The target is an ACT domain-containing protein from Archaea.

Target sequence: MNTAELTEQYIESHKSIKDCLKHGIINYSSLSRKISRDLRIEKKSSKDAILIAAIRYTKKVKSEKIKEEEIKSLLRESDLEIKNRISVFVLEKGVYLDSLIDLEKKVRKNDDVFFSVEGTKSITLVISEKYGDEASRQFGDKTIARSSRNAVVIVKSPKSIEKVSGVLGYLATLFSDNNVNILESLSCWTDTLFIVREDDVAKVMQFMKFD

Starting minibinder sequence: MRRRRIFERAVRFLLKNGEFRFRLRREDGRLVVEVEPTDPDSRLNELIDRAQPLVTEYAESPSR

This is the structural model for those sequences.
Amino acid sequence: MNTAELTEQYIESHKSIKDCLKHGIINYSSLSRKISRDLRIEKKSSKDAILIAAIRYTKKVKSEKIKEEEIKSLLRESDLEIKNRISVFVLEKGVYLDSLIDLEKKVRKNDDVFFSVEGTKSITLVISEKYGDEASRQFGDKTIARSSRNAVVIVKSPKSIEKVSGVLGYLATLFSDNNVNILESLSCWTDTLFIVREDDVAKVMQFMKFD
Amino acid sequence: MRRRRIFERAVRFLLKNGEFRFRLRREDGRLVVEVEPTDPDSRLNELIDRAQPLVTEYAESPSR
């Protein structure tokens, strides 16, 4: 590894130092000496080369903060909608399409939740829990798994989301950092949807304020 | 910090007792939180009346 790569790797593996660089509160000369000693590269790399590498990497780290602020600004302009009492069914492929369509029409007529996604081995059906017994009766012989007491979280973003990269990744990190499991996720144009446990809704509403 | 716990309790109370739609949106720079029942049960409206002020107070408070 060259001096720049060693310096970058050191900073990435030391979160407290990386955070200080993001905030502009670290002495580069002191940092370069610390890196040189800790990596035992006094003979391989000059302190000036390590210093320059740290300064250049700080630009990258600060651009990550600028990108994060761009994403947060977009999310502040987004609306959030949450509906509880959601059931999730995992269905075998081979369910009668007409039956699935008929159920969808009934659910959507009442402005209730219906989403289905066909994968390579199964169909995931996300539906308002009030239709769960009906879905079980219609598809019971094809049901691999059923869960209840979930909620759907819908992030309704402005069209500008098409021009901002990394939004889905940022959101997924938020859920992970707050120990909220994502049971299902999908995005459709400007909407991003997550299925979570109902018990986690209050947490989600808190970290999704985007102040 | 105390407002976050009260907010969490209010939300959990609602979710245990009914089916709701929560909408969070920015209106003139302010965060507005609306709670609606998804069925016509009048008891849910009473629960909303009890919880809505706590949800609104939290949404209007600064995050710091």
């Amino acid at each position: 590894m060259n001096t720049a790569e060693l310096t970058e790797q050191y900073i990435e593996s030391h979160k407290s130092i990386k955070d200080c660089l993001k905030h502009g509160i670290i002495n580069y000369s002191s940092l370069s000496r610390k890196i040189s000693r800790d990596l035992r590269i006094e003979k391989k790399s000059s302190k000036d080369a390590i210093l320059i590498a740290a300064i250049r990497y700080t630009k990258k780290v600060k651009s990550e903060k600028i990108k994060e602020e761009e994403i947060k600004s977009l999310l502040r302009e987004s609306d959030l909608e949450i509906k509880n009492r959601i059931s999730v069914f995992v269905l075998e492929k081979g369910v009668y399409l007409d039956s699935l369509i008929d159920l969808e029409k009934k659910v959507r007529k009442n402005d209730d939740v219906f989403f289905s996604v066909e994968g390579t081995k199964s169909i995931t059906l996300v539906i308002s829990e009030k239709y769960g017994d009906e879905a079980s009766r219609q598809f019971g012989d094809k049901t691999i798994a059923r869960s209840s007491r979930n909620a759907v979280v819908i992030v309704k973003s402005p069209k500008s989301i098409e021009k901002v990269s990394g939004v889905l990744g940022y959101l997924a990190t938020l859920f992970s950092d707050n120990n909220v499991n994502i049971l299902e996720s999908l995005s459709c144009w400007t909407d991003t949807l997550f299925i979570v446990r109902e018990d986690d809704v209050a947490k989600v509403m808190q970290f999704m304020k985007f102040d | 910090m105390r407002r976050r716990r009260i907010f969490e309790r209010a939300v959990r109370f609602l979710l245990k007792n009914g089916e709701f739609r929560f909408r969070l949106r920015r209106e003139d720079g302010r965060l507005v939180v609306e709670v609606e029942p998804t069925d016509p049960d009048s008891r849910l409206n009473e629960l909303i009346d009890r919880a809505q002020p706590l949800v609104t107070e939290y949404a209007e408070s600064p995050s710091r």

All structures and binding outcomes described here are computed predictions, not laboratory measurements.

Round 1 makes the change Glu19Lys in the binder's first strand, and computed binding goes down. Glu19 rests against the target's Arg85, close to the like-charged Asp112. Lysine keeps the Arg85 contact and forms a salt bridge with Asp112, but the binder's nearby Arg21 loses its own bridge to the target's Asp111. The new charge pair may therefore come at a neighbor's expense. The starting design remains the parent.

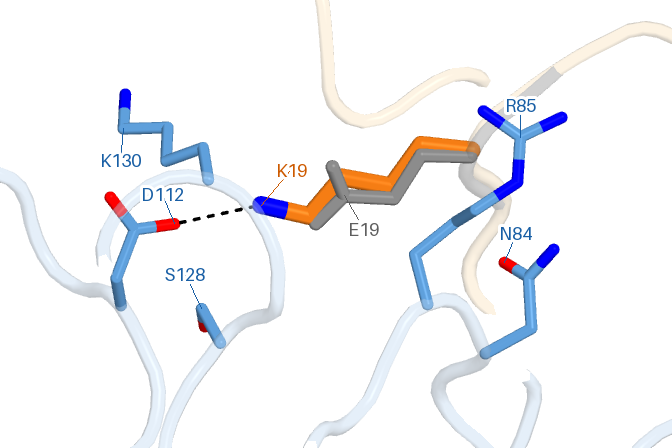
Glu19Lys beside the target's Arg85, Asp112 and Lys130, with the old side chain in gray, the new one in orange and target residues in blue. Here and below, any dashes link polar atoms that lie close in one sampled model; the text counts only contacts that most of the models share.

In round 2, Arg26Tyr, farther along the same strand, increases predicted affinity. Arginine forms a salt bridge with the target's Asp211 and a hydrogen bond to the backbone of Lys209. Tyrosine instead lies against the target's Arg76 and hydrogen bonds to Asp211 and the Phe210 backbone. A ring that supplies packing surface while its hydroxyl serves polar partners seems to suit this site better than a flexible positive charge. This variant becomes the parent.

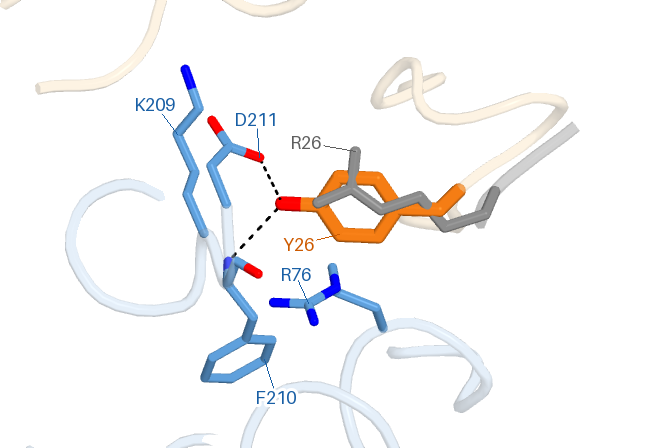
Arg26Tyr with the target's Arg76, Lys209, Phe210 and Asp211.

Computed binding goes down in round 3 with Phe20Asn, also in the first strand. Phe20 engages the target's Asn84 through its backbone, and asparagine preserves this while adding a main-chain pairing with the same residue. Elsewhere, the binder's Glu19 gains a salt bridge to Lys130, but its Gly18, Arg21 and Tyr26 lose polar links to the target's Arg85, Glu81 and Asp211, respectively. Phenylalanine favors strand structure more than asparagine does, so it may help by holding the binder in shape. Phe20 stays.

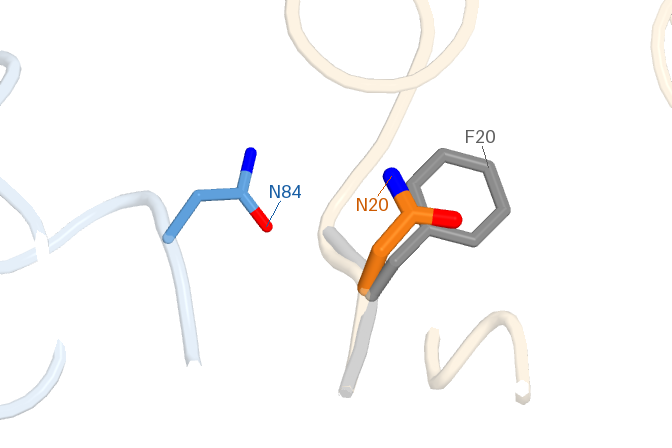
Phe20Asn next to the target's Asn84.

Round 4 tries Gly18Ala, where the first helix gives way to the first strand, and predicted affinity decreases sharply. The glycine backbone hydrogen bonds to the target's Asn84 and Arg85, whereas alanine retains only the Asn84 bond. At the other end of the strand, the binder's Tyr26 trades its bonds to Phe210 and Asp211 for one to the Lys209 backbone. Glycine can adopt backbone angles that are costly for other residues, and this junction may depend on them. The parent is unchanged.

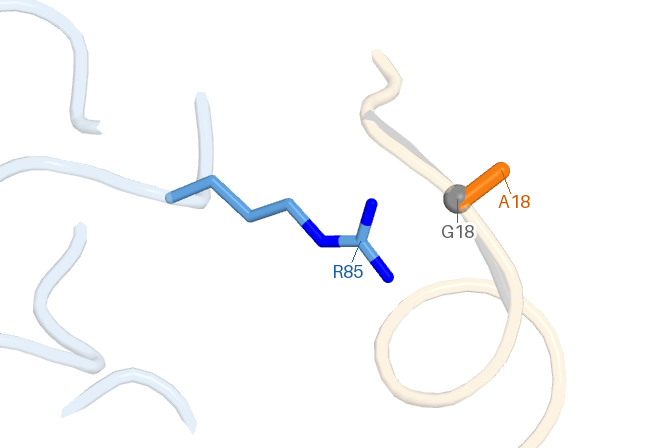
Gly18Ala near the target's Arg85.

Gly18Asp, in round 5, also sends computed binding far down. An acid might look like a natural partner for the target's Arg85, but the model cannot place this variant on the target with confidence, so no new contacts can be described. The result fits a need for glycine's backbone freedom, and the change is dropped.

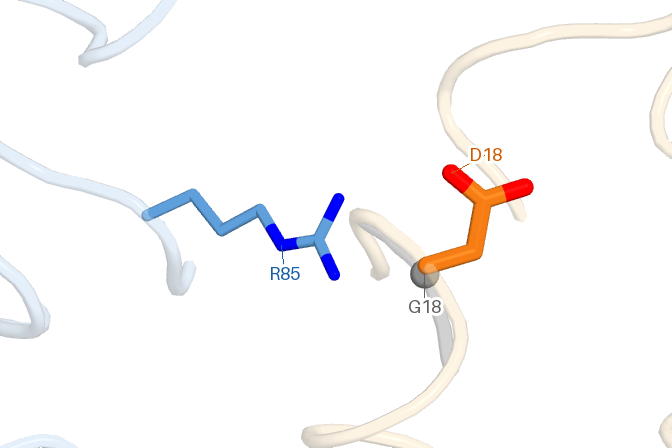
Gly18Asp and the target's Arg85.

With Glu8His in the first helix, round 6 leaves predicted affinity about the same. Both side chains sit against the target's Ala202. That contact apparently needs neither a negative charge nor a particular shape, and the parent keeps Glu8.

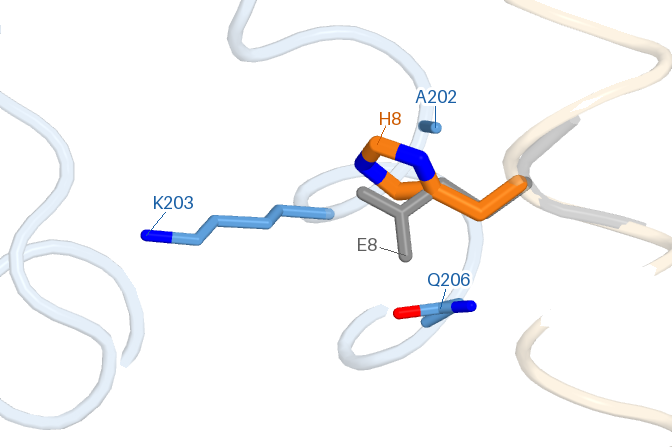
Glu8His facing the target's Ala202, Lys203 and Gln206.

Round 7 introduces Phe22His in the middle of the first strand, and predicted affinity decreases. Phe22 pairs its backbone with that of the target's Ile82, while its ring presses on Ile82 and Met205. Histidine keeps the pairing and the Met205 contact but loses the packing against Ile82. The binder's hydrogen bonds from Gly18 to Arg85 and from Tyr26 to Asp211 also disappear. A smaller, more polar ring probably covers this hydrophobic patch less well, and Phe22 is retained.

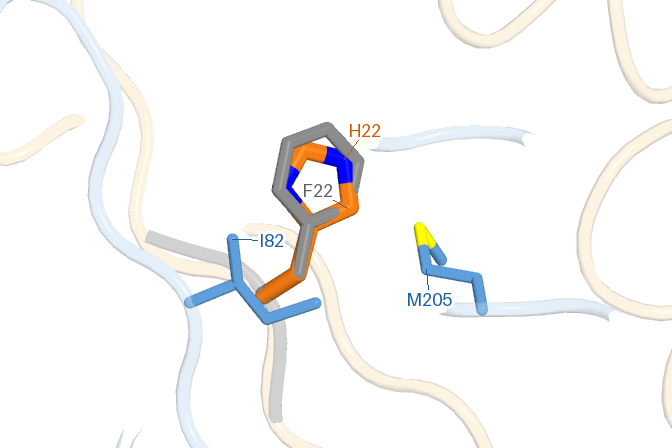
Phe22His with the target's Ile82 and Met205.

Computed binding is essentially unmoved by Arg25Gln in round 8. This first-strand arginine only grazes the target's Ser78 and Asp79, and glutamine just brushes Asp79. Despite the nearby acid, the positive charge appears to contribute little. The parent stays as it is.

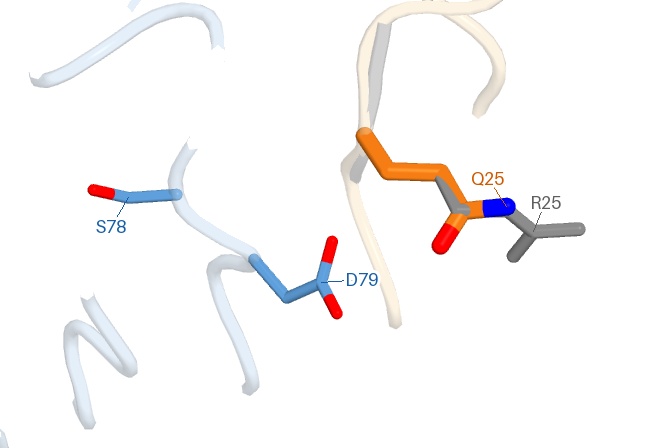
Arg25Gln alongside the target's Ser78 and Asp79.

Round 9 brings Ala59Met to the second helix, and computed binding goes up. Alanine hardly reaches the target's Lys209. Methionine lies against both Lys209 and Met205, and its backbone hydrogen bonds to Lys209. The surrounding contacts shift: the binder's Phe7 gains contact with Ala202, while its Val11 and Leu24 leave Met205 and its Tyr58 leaves Lys209. The long, flexible, nonpolar side chain likely fills space that alanine leaves open, enough to outweigh those losses. The new parent carries Arg26Tyr/Ala59Met.

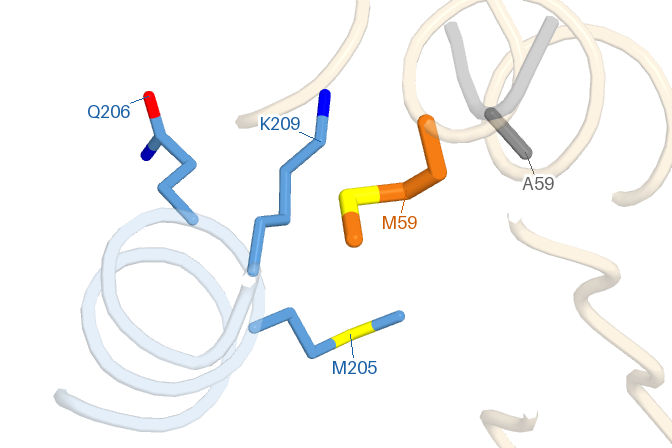
Ala59Met with the target's Met205, Gln206 and Lys209.

In round 10, Gly18Glu produces a large decrease in predicted affinity. Like alanine, glutamate keeps the backbone bond to the target's Asn84 and loses the one to Arg85, and its longer acidic side chain makes no salt bridge in exchange. The binder's Leu15 also comes away from Glu198, and its Arg21 and Arg23 lose their bridges to Asp111 and Glu81. Replacing glycine seems to unsettle both the helix and the strand that meet here, so Gly18 stays.

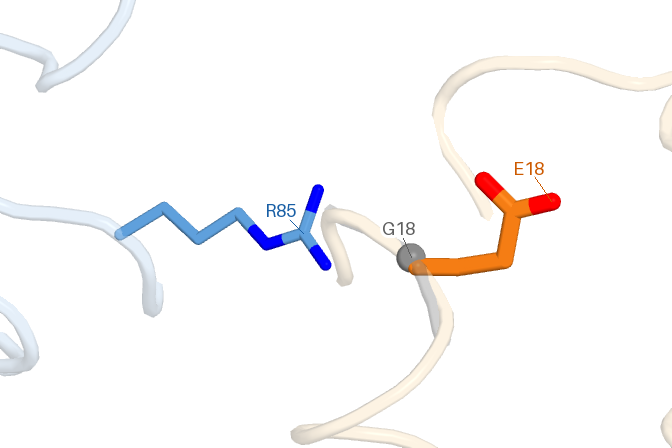
Gly18Glu near the target's Arg85.

Arg23Tyr, the first-strand change of round 11, makes no appreciable difference to computed binding. Arginine's salt bridge with the target's Glu81 gives way to a ring resting on the same residue. The binder's Glu19 gains a bridge to Lys83, while its Tyr26 loses the bond to the Phe210 backbone. These exchanges may roughly cancel, which suggests that the original bridge is replaceable. The change is not carried forward.

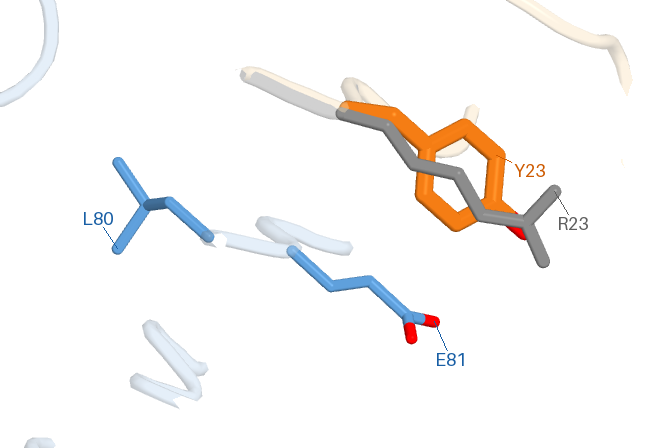
Arg23Tyr beside the target's Leu80 and Glu81.

Predicted affinity decreases steeply in round 12 with Phe7Met in the first helix. The phenylalanine ring spans Ala202, Met205 and Gln206 on a target helix, whereas methionine makes no consistent contact with the target. The binder's neighboring Glu8 also loses its hydrogen bond to Gln206. Hydrophobicity alone is evidently not enough, and the site probably needs the broad, rigid face of the ring. The parent keeps Phe7.

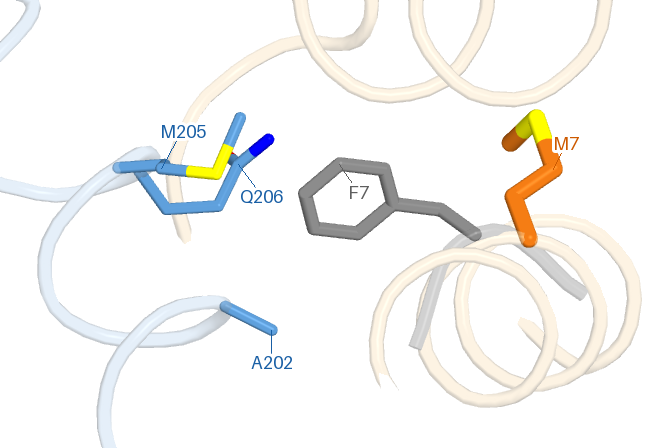
Phe7Met opposite the target's Ala202, Met205 and Gln206.

Round 13 tests Gly18Tyr, and computed binding goes down, though less severely than with the other replacements of this glycine. Again the backbone bond to the target's Asn84 survives and the one to Arg85 is lost. This time the binder's adjacent Asn17 picks up a backbone bond to Arg85, which may soften the loss. Because bulky tyrosine costs less than small alanine, simple crowding is a poor explanation, and backbone geometry remains the likelier one. The parent is kept.

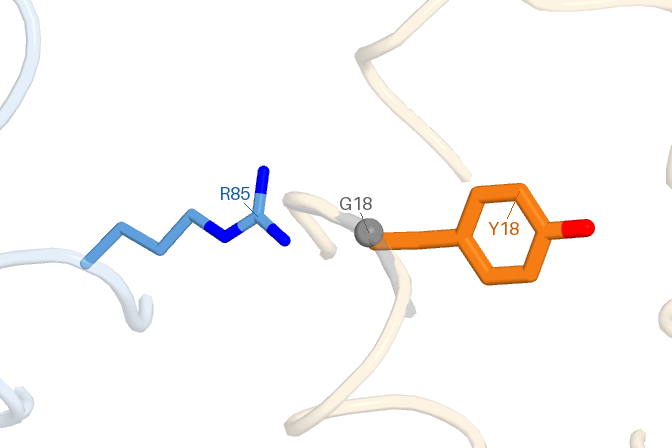
Gly18Tyr and the target's Arg85.

With Asn17His at the end of the first helix, predicted affinity increases in round 14. Both asparagine and histidine make only glancing contact with the target's Arg85, and the binder's Arg21 actually loses its salt bridge to Glu81. The contacts do not explain the gain. His17 joins Tyr26 and Met59 in the new parent.

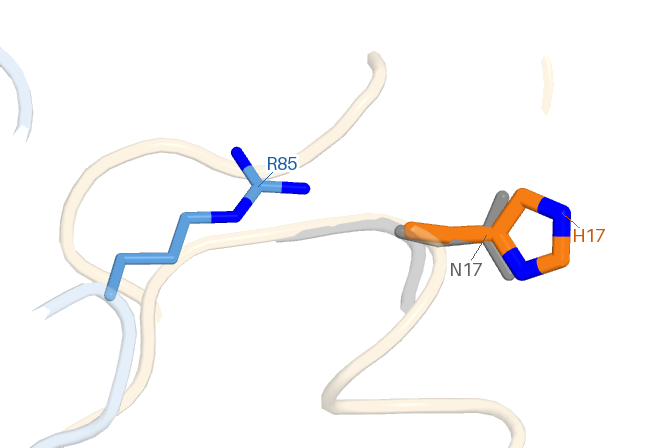
Asn17His next to the target's Arg85.

Round 15 makes the change Phe22Asp, and computed binding goes down drastically. In the parent, the ring covers the target's Ile82 and Met205, but with aspartate the model finds no reliable binding arrangement. Placing a short, charged side chain on that nonpolar surface would sacrifice packing and carry a desolvation cost. Together with the histidine result, this suggests that the position needs a large hydrophobic residue. The change is dropped.

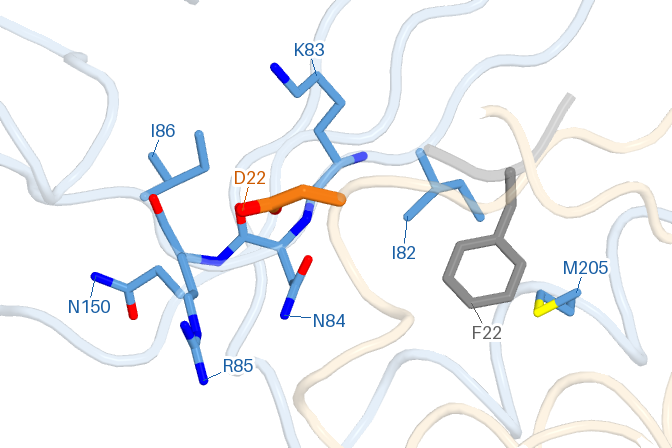
Phe22Asp laid onto the parent's pose, with the target's Ile82, Lys83, Asn84 and Met205.

The best design overall is Asn17His/Arg26Tyr/Ala59Met. Its interface is modelled with confidence, and its predicted affinity is far higher than that of the starting design.

Final sequence: MRRRRIFERAVRFLLKHGEFRFRLRYEDGRLVVEVEPTDPDSRLNELIDRAQPLVTEYMESPSR

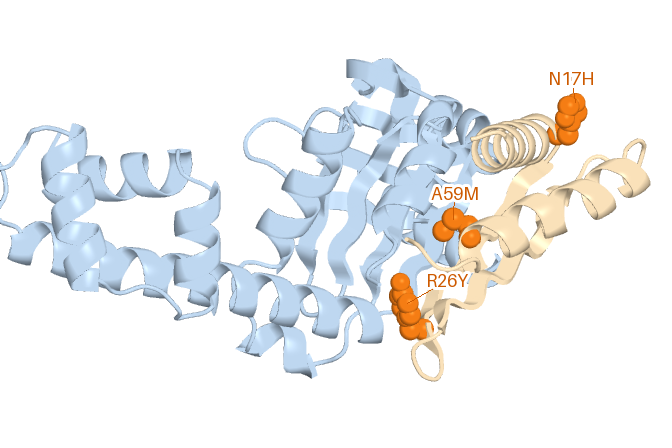
The whole final complex, with the target in pale blue, the binder in pale orange and the side chains that differ from the start as orange spheres.

For this target, the predictions favor a binder that pairs a strand with the backbone of Leu80 and Ile82, here through its Leu24 and Phe22, and covers the neighboring surface with nonpolar side chains. On the binder, position 22 is best served by phenylalanine against the target's Ile82 and Met205, and position 7 by phenylalanine across Ala202, Met205 and Gln206. Position 59 benefits from a longer nonpolar residue, such as methionine, that reaches Met205 and Lys209. Position 26 prefers tyrosine, which combines packing on Arg76 with hydrogen bonds to Phe210 and Asp211.

At the opposite end of the binder's strand, the predictions favor glycine at 18, whose backbone engages the target's Asn84 and Arg85, along with phenylalanine at 20 and, for reasons that remain unclear, histidine at 17. Binder positions 8, 23 and 25 tolerate the substitutions tried. The changes to avoid are replacing Gly18, putting polar residues at 20 or 22, and exchanging the ring at 7 for a flexible chain. Salt bridges are a poor guide here: the one added by Lys19 comes with lower computed binding, while the best design does without those of the starting design.